Client: Which surface of the target, Darcynin 1, does this nanobody cover?

Consultant: A helical stretch and the strand beside it, where charged and hydrophobic side chains mix. All structures and binding effects here are computed predictions, not measurements.

Client: The target sequence is: MYTIFVLYQALPAWLSLSRSQREAFFDRKTTPLFARFEQEVQVRLFDAEAFHARFSDVMMISCNDLNQYYVFMEALRDTELFSKPYIEVKEVIVTRENGFKPFGKVGG

The starting nanobody, numbered sequentially along its chain, is: EVQLVESGGGLVQPGRSLTLSCAASGFTFSDFYSGWYRQAPGKQRELVAAIYSDVTYYADSVKGRFTISRDNAKNSIYLQMNSLRPEDTALYYCAAFNYRRGLRYWGQGTQVTVSS

Co-folded model of the target and the binder:
Amino acid sequence: MYTIFVLYQALPAWLSLSRSQREAFFDRKTTPLFARFEQEVQVRLFDAEAFHARFSDVMMISCNDLNQYYVFMEALRDTELFSKPYIEVKEVIVTRENGFKPFGKVGG
Amino acid sequence: EVQLVESGGGLVQPGRSLTLSCAASGFTFSDFYSGWYRQAPGKQRELVAAIYSDVTYYADSVKGRFTISRDNAKNSIYLQMNSLRPEDTALYYCAAFNYRRGLRYWGQGTQVTVSS
């Protein structure tokens, strides 16, 4: 299983939206997209602004097939998150979750 | 204390109808993207129908035959399945997602079997 961390910064266009406008975008655009892909990827969102200077948020994406991650990211790029834009990706970190487990447990 | 409880599955003949129900406790459907998924033997689980706010989604294989609805007073969602076919045979799961809160809830599933 792969876990991908997408570190991104909320941009001025996003920050200038009201709370209700941000909620409406999330409800009408972001949520349906995440749910459409729920069987291919699982997305979790984290606020990071209070802890980091270079990025405001982390999107954690879990998948078993990097092709599914690729298709999901292509669909995400077609939204206002990237076209307006509302966010700027700062870093993408690709990992294999528990990649050492096939070789046994790490000693205590 | 969150639960999703499916009911209404069973064995039916092709061409007949079933209504699946899913009752939620511990949260309200109105704040969640919710719907029905199914898993046929030897296949991956797939989205069948979903509802969020007043917007609905259907898989192409069920459009025109299945209808999803939500009753906020009963905190329940329903799947009306008409003109059932043998390929609709699957374990049907209720699910509810709130991506802003990082919440994913699944029911245990209810079996639908369509055969003569």

Binder Asp54 forms a salt bridge with target Arg28, and binder Tyr57 has no steady contact. Binder Arg104 pairs with target Glu38, touches Gln42 and hydrogen-bonds to the Val43 backbone. True or false: Asp54Leu + Tyr57Asp + Arg104Gly would favor binding.

Consultant: False; it is predicted to disfavor binding, and no reliable pose emerges. Losing the salt bridges may be responsible, but the mutations cannot be judged separately.

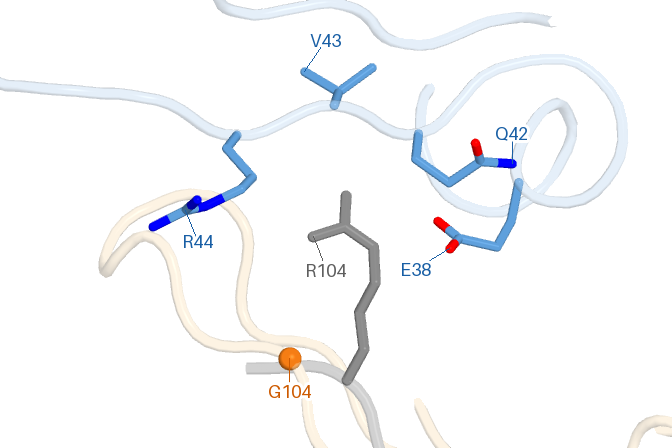
Arg104Gly, with the old side chain gray, the new residue orange, and target Glu38, Gln42 and Val43 blue. Each close-up shows one of several predicted models, with close polar atoms joined by dashes; the text goes by what most predictions agree on, which may be fewer bonds.

Client: Binder Tyr99 rests against target Phe26, Thr31, Phe34 and Ala35, hydrogen-bonding to Glu38 and the Phe34 backbone. How would you characterise the impact of Tyr99Ala on the bound state?

Consultant: The modelled bound state is destabilised, and its geometry is uncertain. Alanine is probably too small to cover that largely hydrophobic patch.

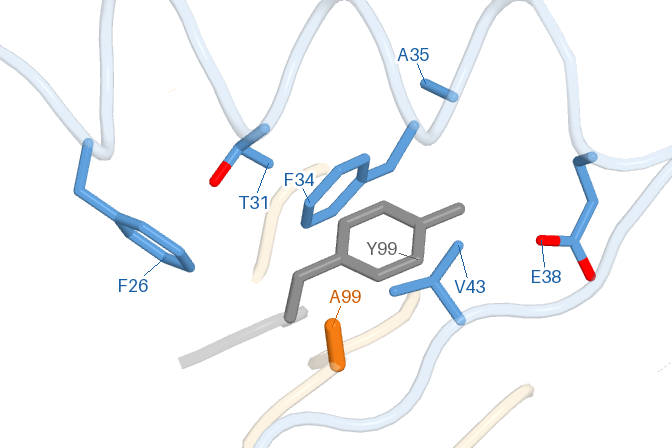
Tyr99Ala beside target Phe26, Phe34 and Glu38.

Client: Binder Tyr33 touches target Thr31, Pro32 and Ala35, while binder Ser34 has no steady partner. Should I expect Tyr33Phe + Ser34Ala + Tyr99Phe to change binding?

Consultant: Yes, for the better, by prediction, making this the best design so far. Both new rings touch target Thr31 and Ala35, with binder Phe99 also reaching target Phe26 and Phe34; binder Ala34 makes no steady contact. The hydroxyls seem dispensable, though no single mutation can take the credit.

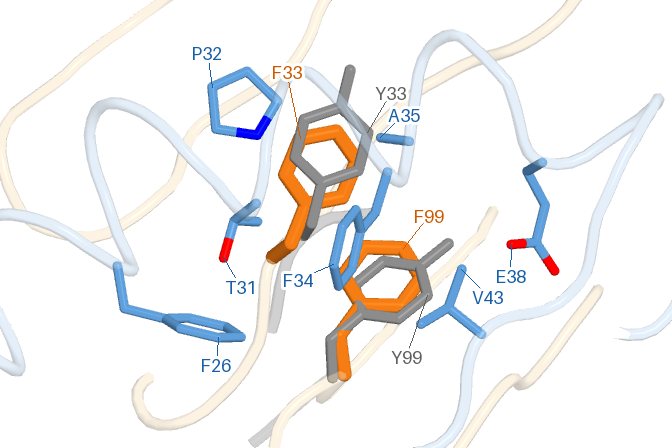
Tyr99Phe and Tyr33Phe near target Thr31, Phe34 and Ala35.

Client: In that design, binder Arg100 forms salt bridges with target Glu23 and Asp27 and leans on Phe26. Tell me if Phe99Val + Arg100Ile + Arg104Lys compromises binding.

Consultant: Yes, predicted binding is badly compromised, with no dependable pose. Removing an aromatic ring and a positive charge together may cost both packing and charge pairing.

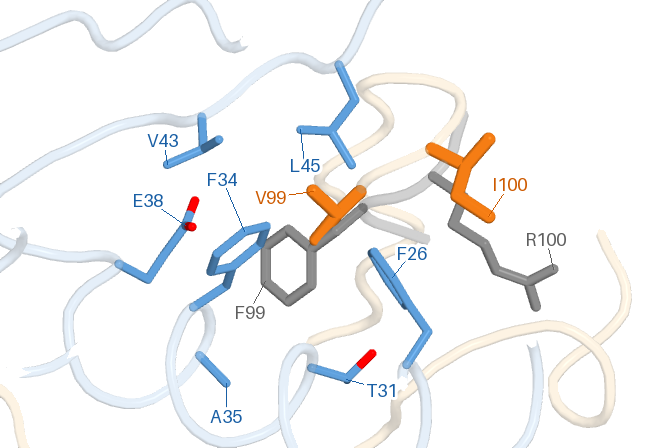
Phe99Val and Arg100Ile laid onto the earlier design's pose, near target Phe26, Phe34 and Leu45.

Client: Binder Tyr52 lies against target Asp27 and Pro32. True or false: Tyr52Lys + Arg100Asn + Arg104Leu would favor binding.

Consultant: False; binding is predicted to be strongly disfavored, and the mutant cannot be placed reliably. Losing the arginines' salt bridges is a plausible cause, but nothing here isolates one mutation.

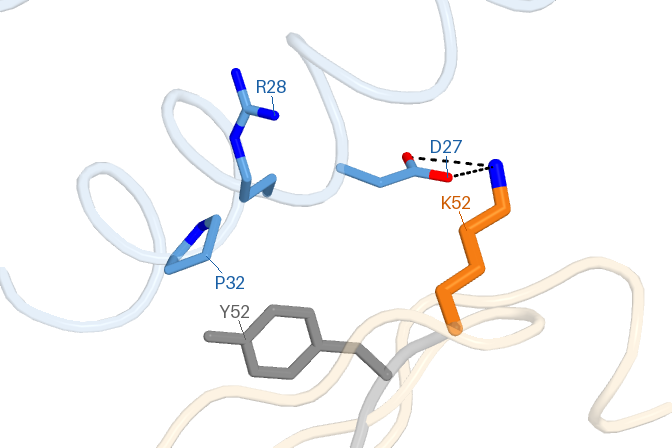
Tyr52Lys beside target Asp27, Arg28 and Pro32.

Client: How does Arg100Val alone, replacing the partner of target Glu23 and Asp27, affect the bound state?

Consultant: It is greatly destabilised in the prediction, leaving no trustworthy pose. Short, neutral valine presumably cannot replace arginine's reach and charge at this acidic patch.

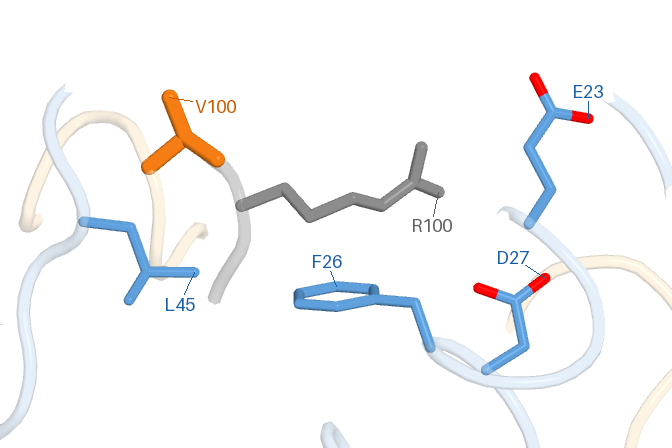
Arg100Val near target Glu23, Phe26 and Asp27.

Client: Binder Phe97 rests on target Glu38. Should I expect Phe97Leu to leave binding intact, or change it?

Consultant: Predicted binding is about the same, so the mutation is not kept. Leucine still touches target Glu38. Binder Ser53 gains a hydrogen bond to target Asp27, perhaps offsetting lost packing and the lost salt bridge to target Arg28.

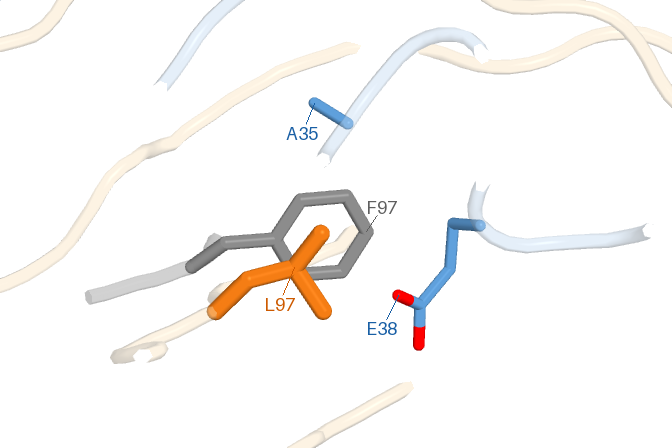
Phe97Leu beside target Ala35 and Glu38.

Client: Binder Arg104 still holds target Glu38 and the Val43 backbone. Tell me if Arg104Trp compromises binding.

Consultant: Yes, severely in the prediction. The pose is unresolved, but tryptophan's bulky double ring may fit poorly beside the target's strand.

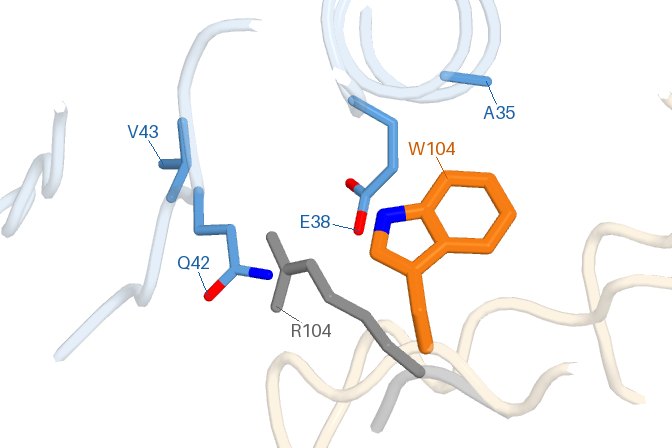
Arg104Trp laid onto the earlier design's pose, near target Glu38, Gln42 and Val43.

Client: Binder Ser53 grazes target Asp27, while binder Phe97 and Arg104 both meet target Glu38. True or false: Ser53Tyr + Phe97Asn + Arg104Gly would favor binding.

Consultant: False; computed binding is far weaker, with no clear pose. Stripping away side chains that meet target Glu38 may contribute.

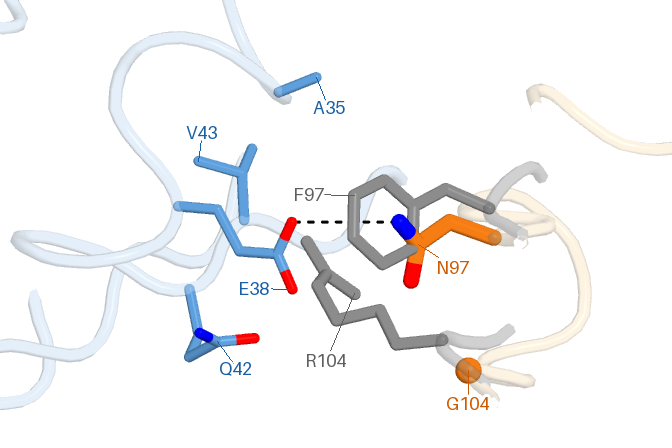
Arg104Gly and Phe97Asn near target Ala35, Glu38 and Val43.

Client: Asp54Phe + Arg100Tyr + Arg104Phe replaces the partners of target Arg28, Glu23, Asp27 and Glu38. What is its impact on the bound state?

Consultant: The modelled complex is greatly destabilised and its arrangement uncertain. These rings apparently cannot make up for so much lost charge pairing.

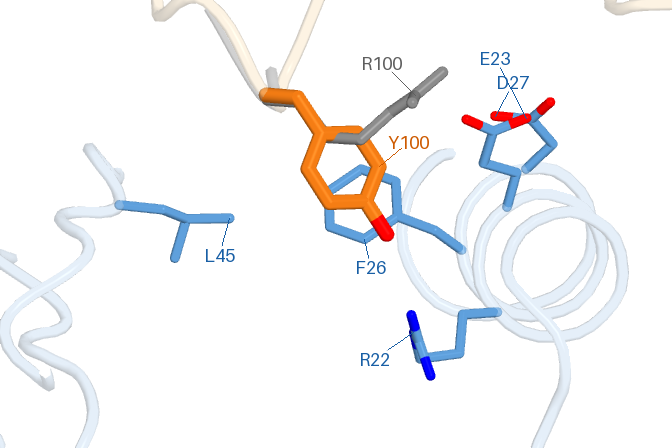
Arg100Tyr laid onto the earlier design's pose, near target Glu23, Phe26 and Asp27.

Client: Ser53Asn + Arg100Lys + Arg104Lys keeps the positive charges facing those target acids. Should I expect binding to change?

Consultant: Yes, it is predicted to become far worse, without a reliable pose. Lysine may not reproduce arginine's hydrogen bonding, although Ser53Asn could also matter.

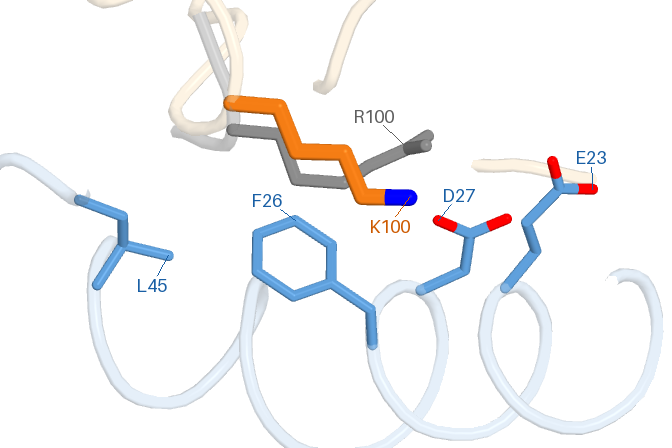
Arg100Lys near target Glu23, Phe26 and Asp27.

Client: Tell me if Tyr52Lys alone, removing the ring against target Asp27 and Pro32, compromises binding.

Consultant: It doesn't; it greatly strengthens predicted binding, giving the best design so far. Lys52 forms a salt bridge with target Asp27, the likely reason. Binder Phe33, Tyr37 and Val55 gain contacts with target Pro32, Glu38 and Asp27 respectively, while the Arg28 salt bridge and Phe26 contacts go. The earlier combination concealed a favorable mutation.

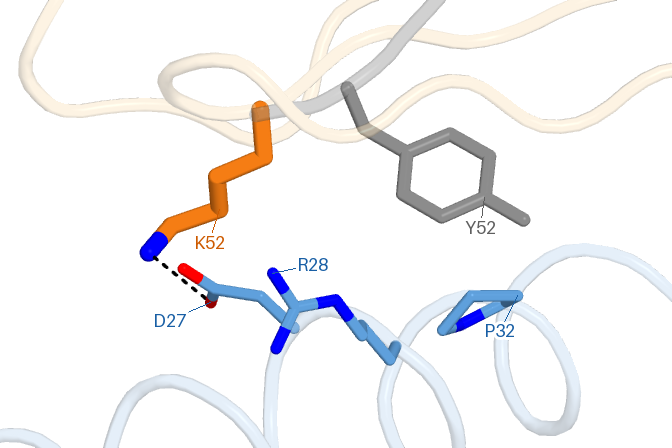
Tyr52Lys with target Asp27, Arg28 and Pro32.

Client: Binder Phe99 now touches target Thr31 and Phe34 and makes a backbone-to-backbone hydrogen bond with Leu45. Binder Phe97 and Arg104 still meet target Glu38. True or false: Phe97Asn + Phe99Ser + Arg104Asn would favor binding.

Consultant: False; predicted binding falls sharply, and no pose is convincing. Small polar side chains probably leave too much surface uncovered.

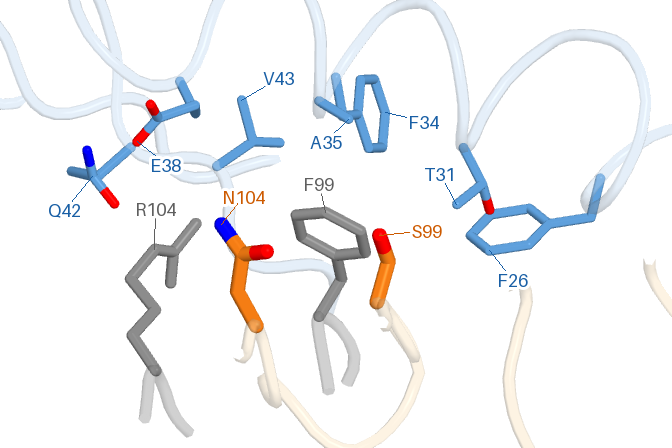
Phe99Ser and Arg104Asn near target Phe34, Glu38 and Val43.

Client: How would you characterise Phe99Ile alone, replacing the ring on target Thr31 and Phe34?

Consultant: It greatly destabilises the modelled bound state. Isoleucine touches target Phe34, Val43 and Leu45 but not Thr31, and binder Tyr37 leaves target Glu38. The patch seems to need a broad ring as well as hydrophobicity.

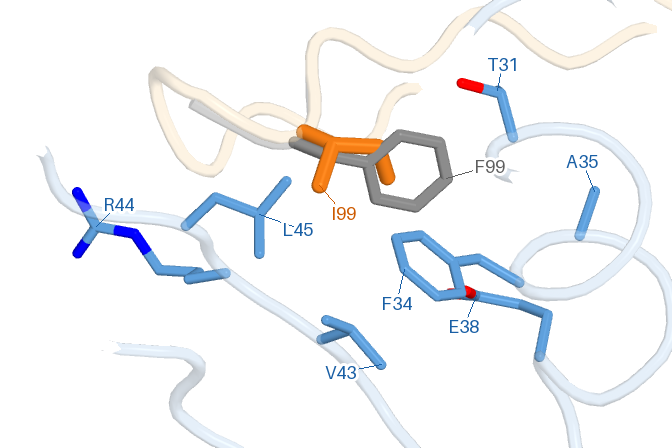
Phe99Ile among target Thr31, Phe34, Val43 and Leu45.

Client: Binder Arg104 engages target Glu38, Gln42 and the Val43 backbone. Should I expect Arg104Tyr to leave binding intact, or change it?

Consultant: It remains roughly intact in the prediction, so arginine stays. Tyrosine retains the target Gln42 contact and Val43 hydrogen bond. Binder Arg45 takes over the salt bridge to target Glu38, which may compensate.

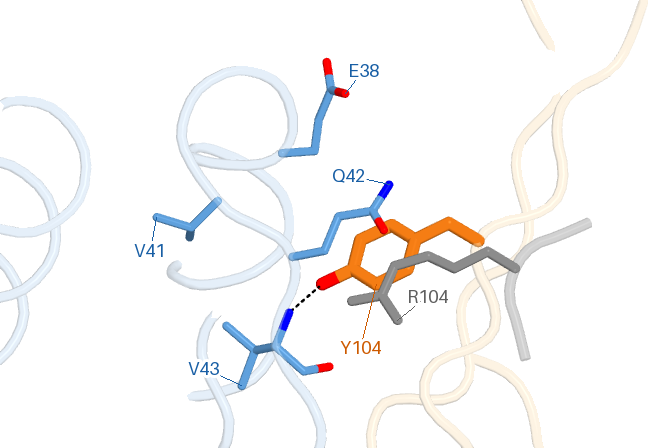
Arg104Tyr beside target Glu38, Gln42 and Val43.

Client: Binder Phe33 covers target Thr31, Pro32 and Ala35, and binder Val55 touches target Asp27 and Arg28. Binder Arg100 now meets target Leu45 and pairs with Asp47. Tell me if Phe33Ile + Val55Lys + Arg100Leu compromises binding.

Consultant: Yes, heavily, by prediction. Ile33 keeps the same partners, Lys55 has no steady one, and Leu100 touches target Phe26. Binder Phe99 loses its backbone hydrogen bond. The losses at positions 55 and 100 may both contribute.

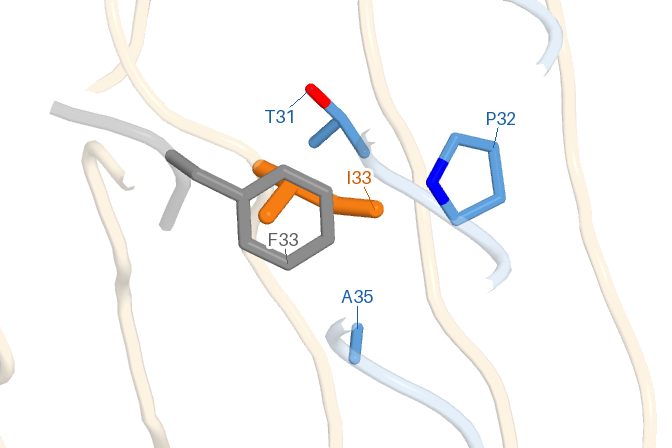
Phe33Ile against target Thr31, Pro32 and Ala35.

Client: Binder Phe97 still lies on target Glu38. True or false: with Lys52 present, Phe97Leu would favor binding.

Consultant: True, as predicted binding improves, and this becomes the best design so far. Leu97 touches target Ala35 as well as Glu38, while binder Phe99 gains target Val43 and binder Arg100 regains target Phe26. The mutation is neutral in the earlier design, so its fit seems to depend on Lys52.

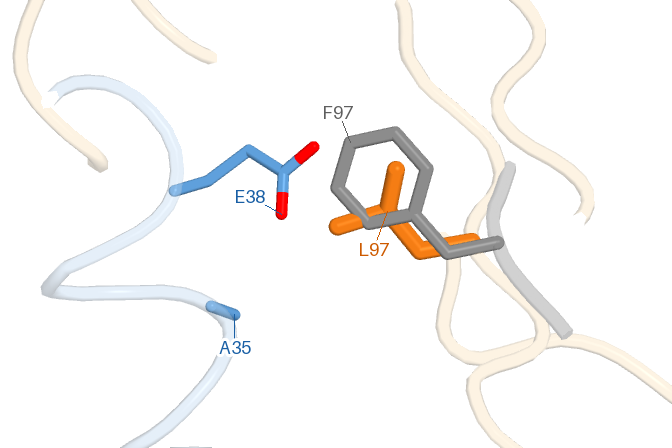
Phe97Leu with target Ala35 and Glu38.

Client: Binder Arg101 brushes target Arg44, while binder Val55 and Arg104 keep their partners. How does Val55Asn + Arg101Asp + Arg104Asn affect the bound state?

Consultant: The computed complex is strongly destabilised. Asn55 adds a hydrogen bond to target Arg28, and Asp101 only skims target Arg44. Asn104 scarcely reaches target Gln42 and loses Glu38 and Val43, plausibly outweighing the gains.

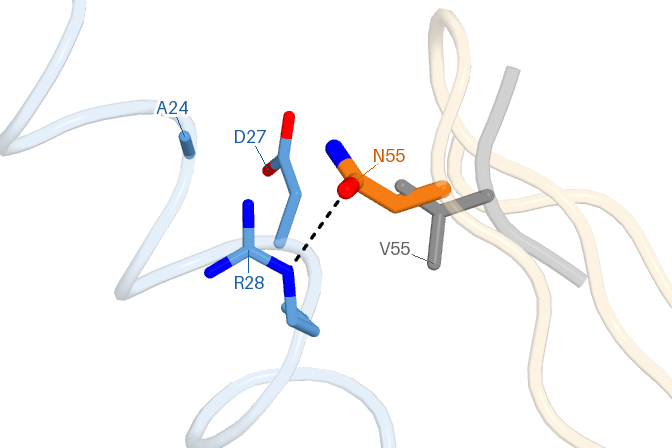
Val55Asn near target Ala24, Asp27 and Arg28.

Client: Binder Gly102 makes glancing contact with target Arg44. Should I expect Gly102Glu to leave binding intact, or change it?

Consultant: Expect it to become much worse, despite a new salt bridge to target Arg44. Binder Val55, Leu97 and Phe99 lose contact with target Asp27, Glu38 and Val43 respectively. Glycine may permit a loop shape that glutamate disturbs.

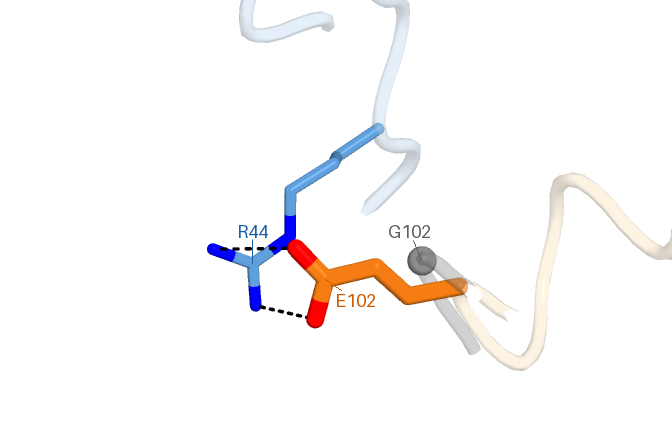
Gly102Glu beside target Arg44.

Client: Which design is best overall?

Consultant: The one carrying Tyr33Phe + Ser34Ala + Tyr52Lys + Phe97Leu + Tyr99Phe, predicted to bind far better than the start: EVQLVESGGGLVQPGRSLTLSCAASGFTFSDFFAGWYRQAPGKQRELVAAIKSDVTYYADSVKGRFTISRDNAKNSIYLQMNSLRPEDTALYYCAALNFRRGLRYWGQGTQVTVSS

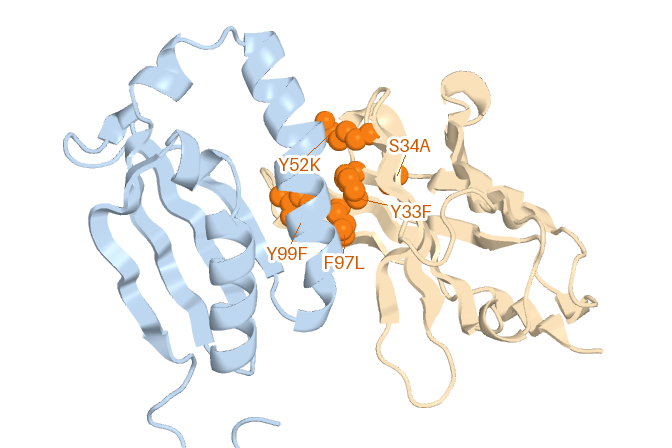
The final complex, with the target pale blue, the binder pale orange and side chains differing from the start as orange spheres.

Client: What does this target want from a binder?

Consultant: The predictions favor a hydrophobic centre: an aromatic ring at binder position 99 over target Thr31 and Phe34, with binder Phe33 and Leu97 around target Ala35. Beside it, they favor binder Lys52 paired with target Asp27, and arginine at binder position 100. Position 104 suits a long side chain that hydrogen-bonds to the target Val43 backbone, either arginine or tyrosine. In the binder, they disfavor small or branched residues at 99, valine at 100, tryptophan at 104, and trading Gly102 for glutamate, even when that adds a salt bridge.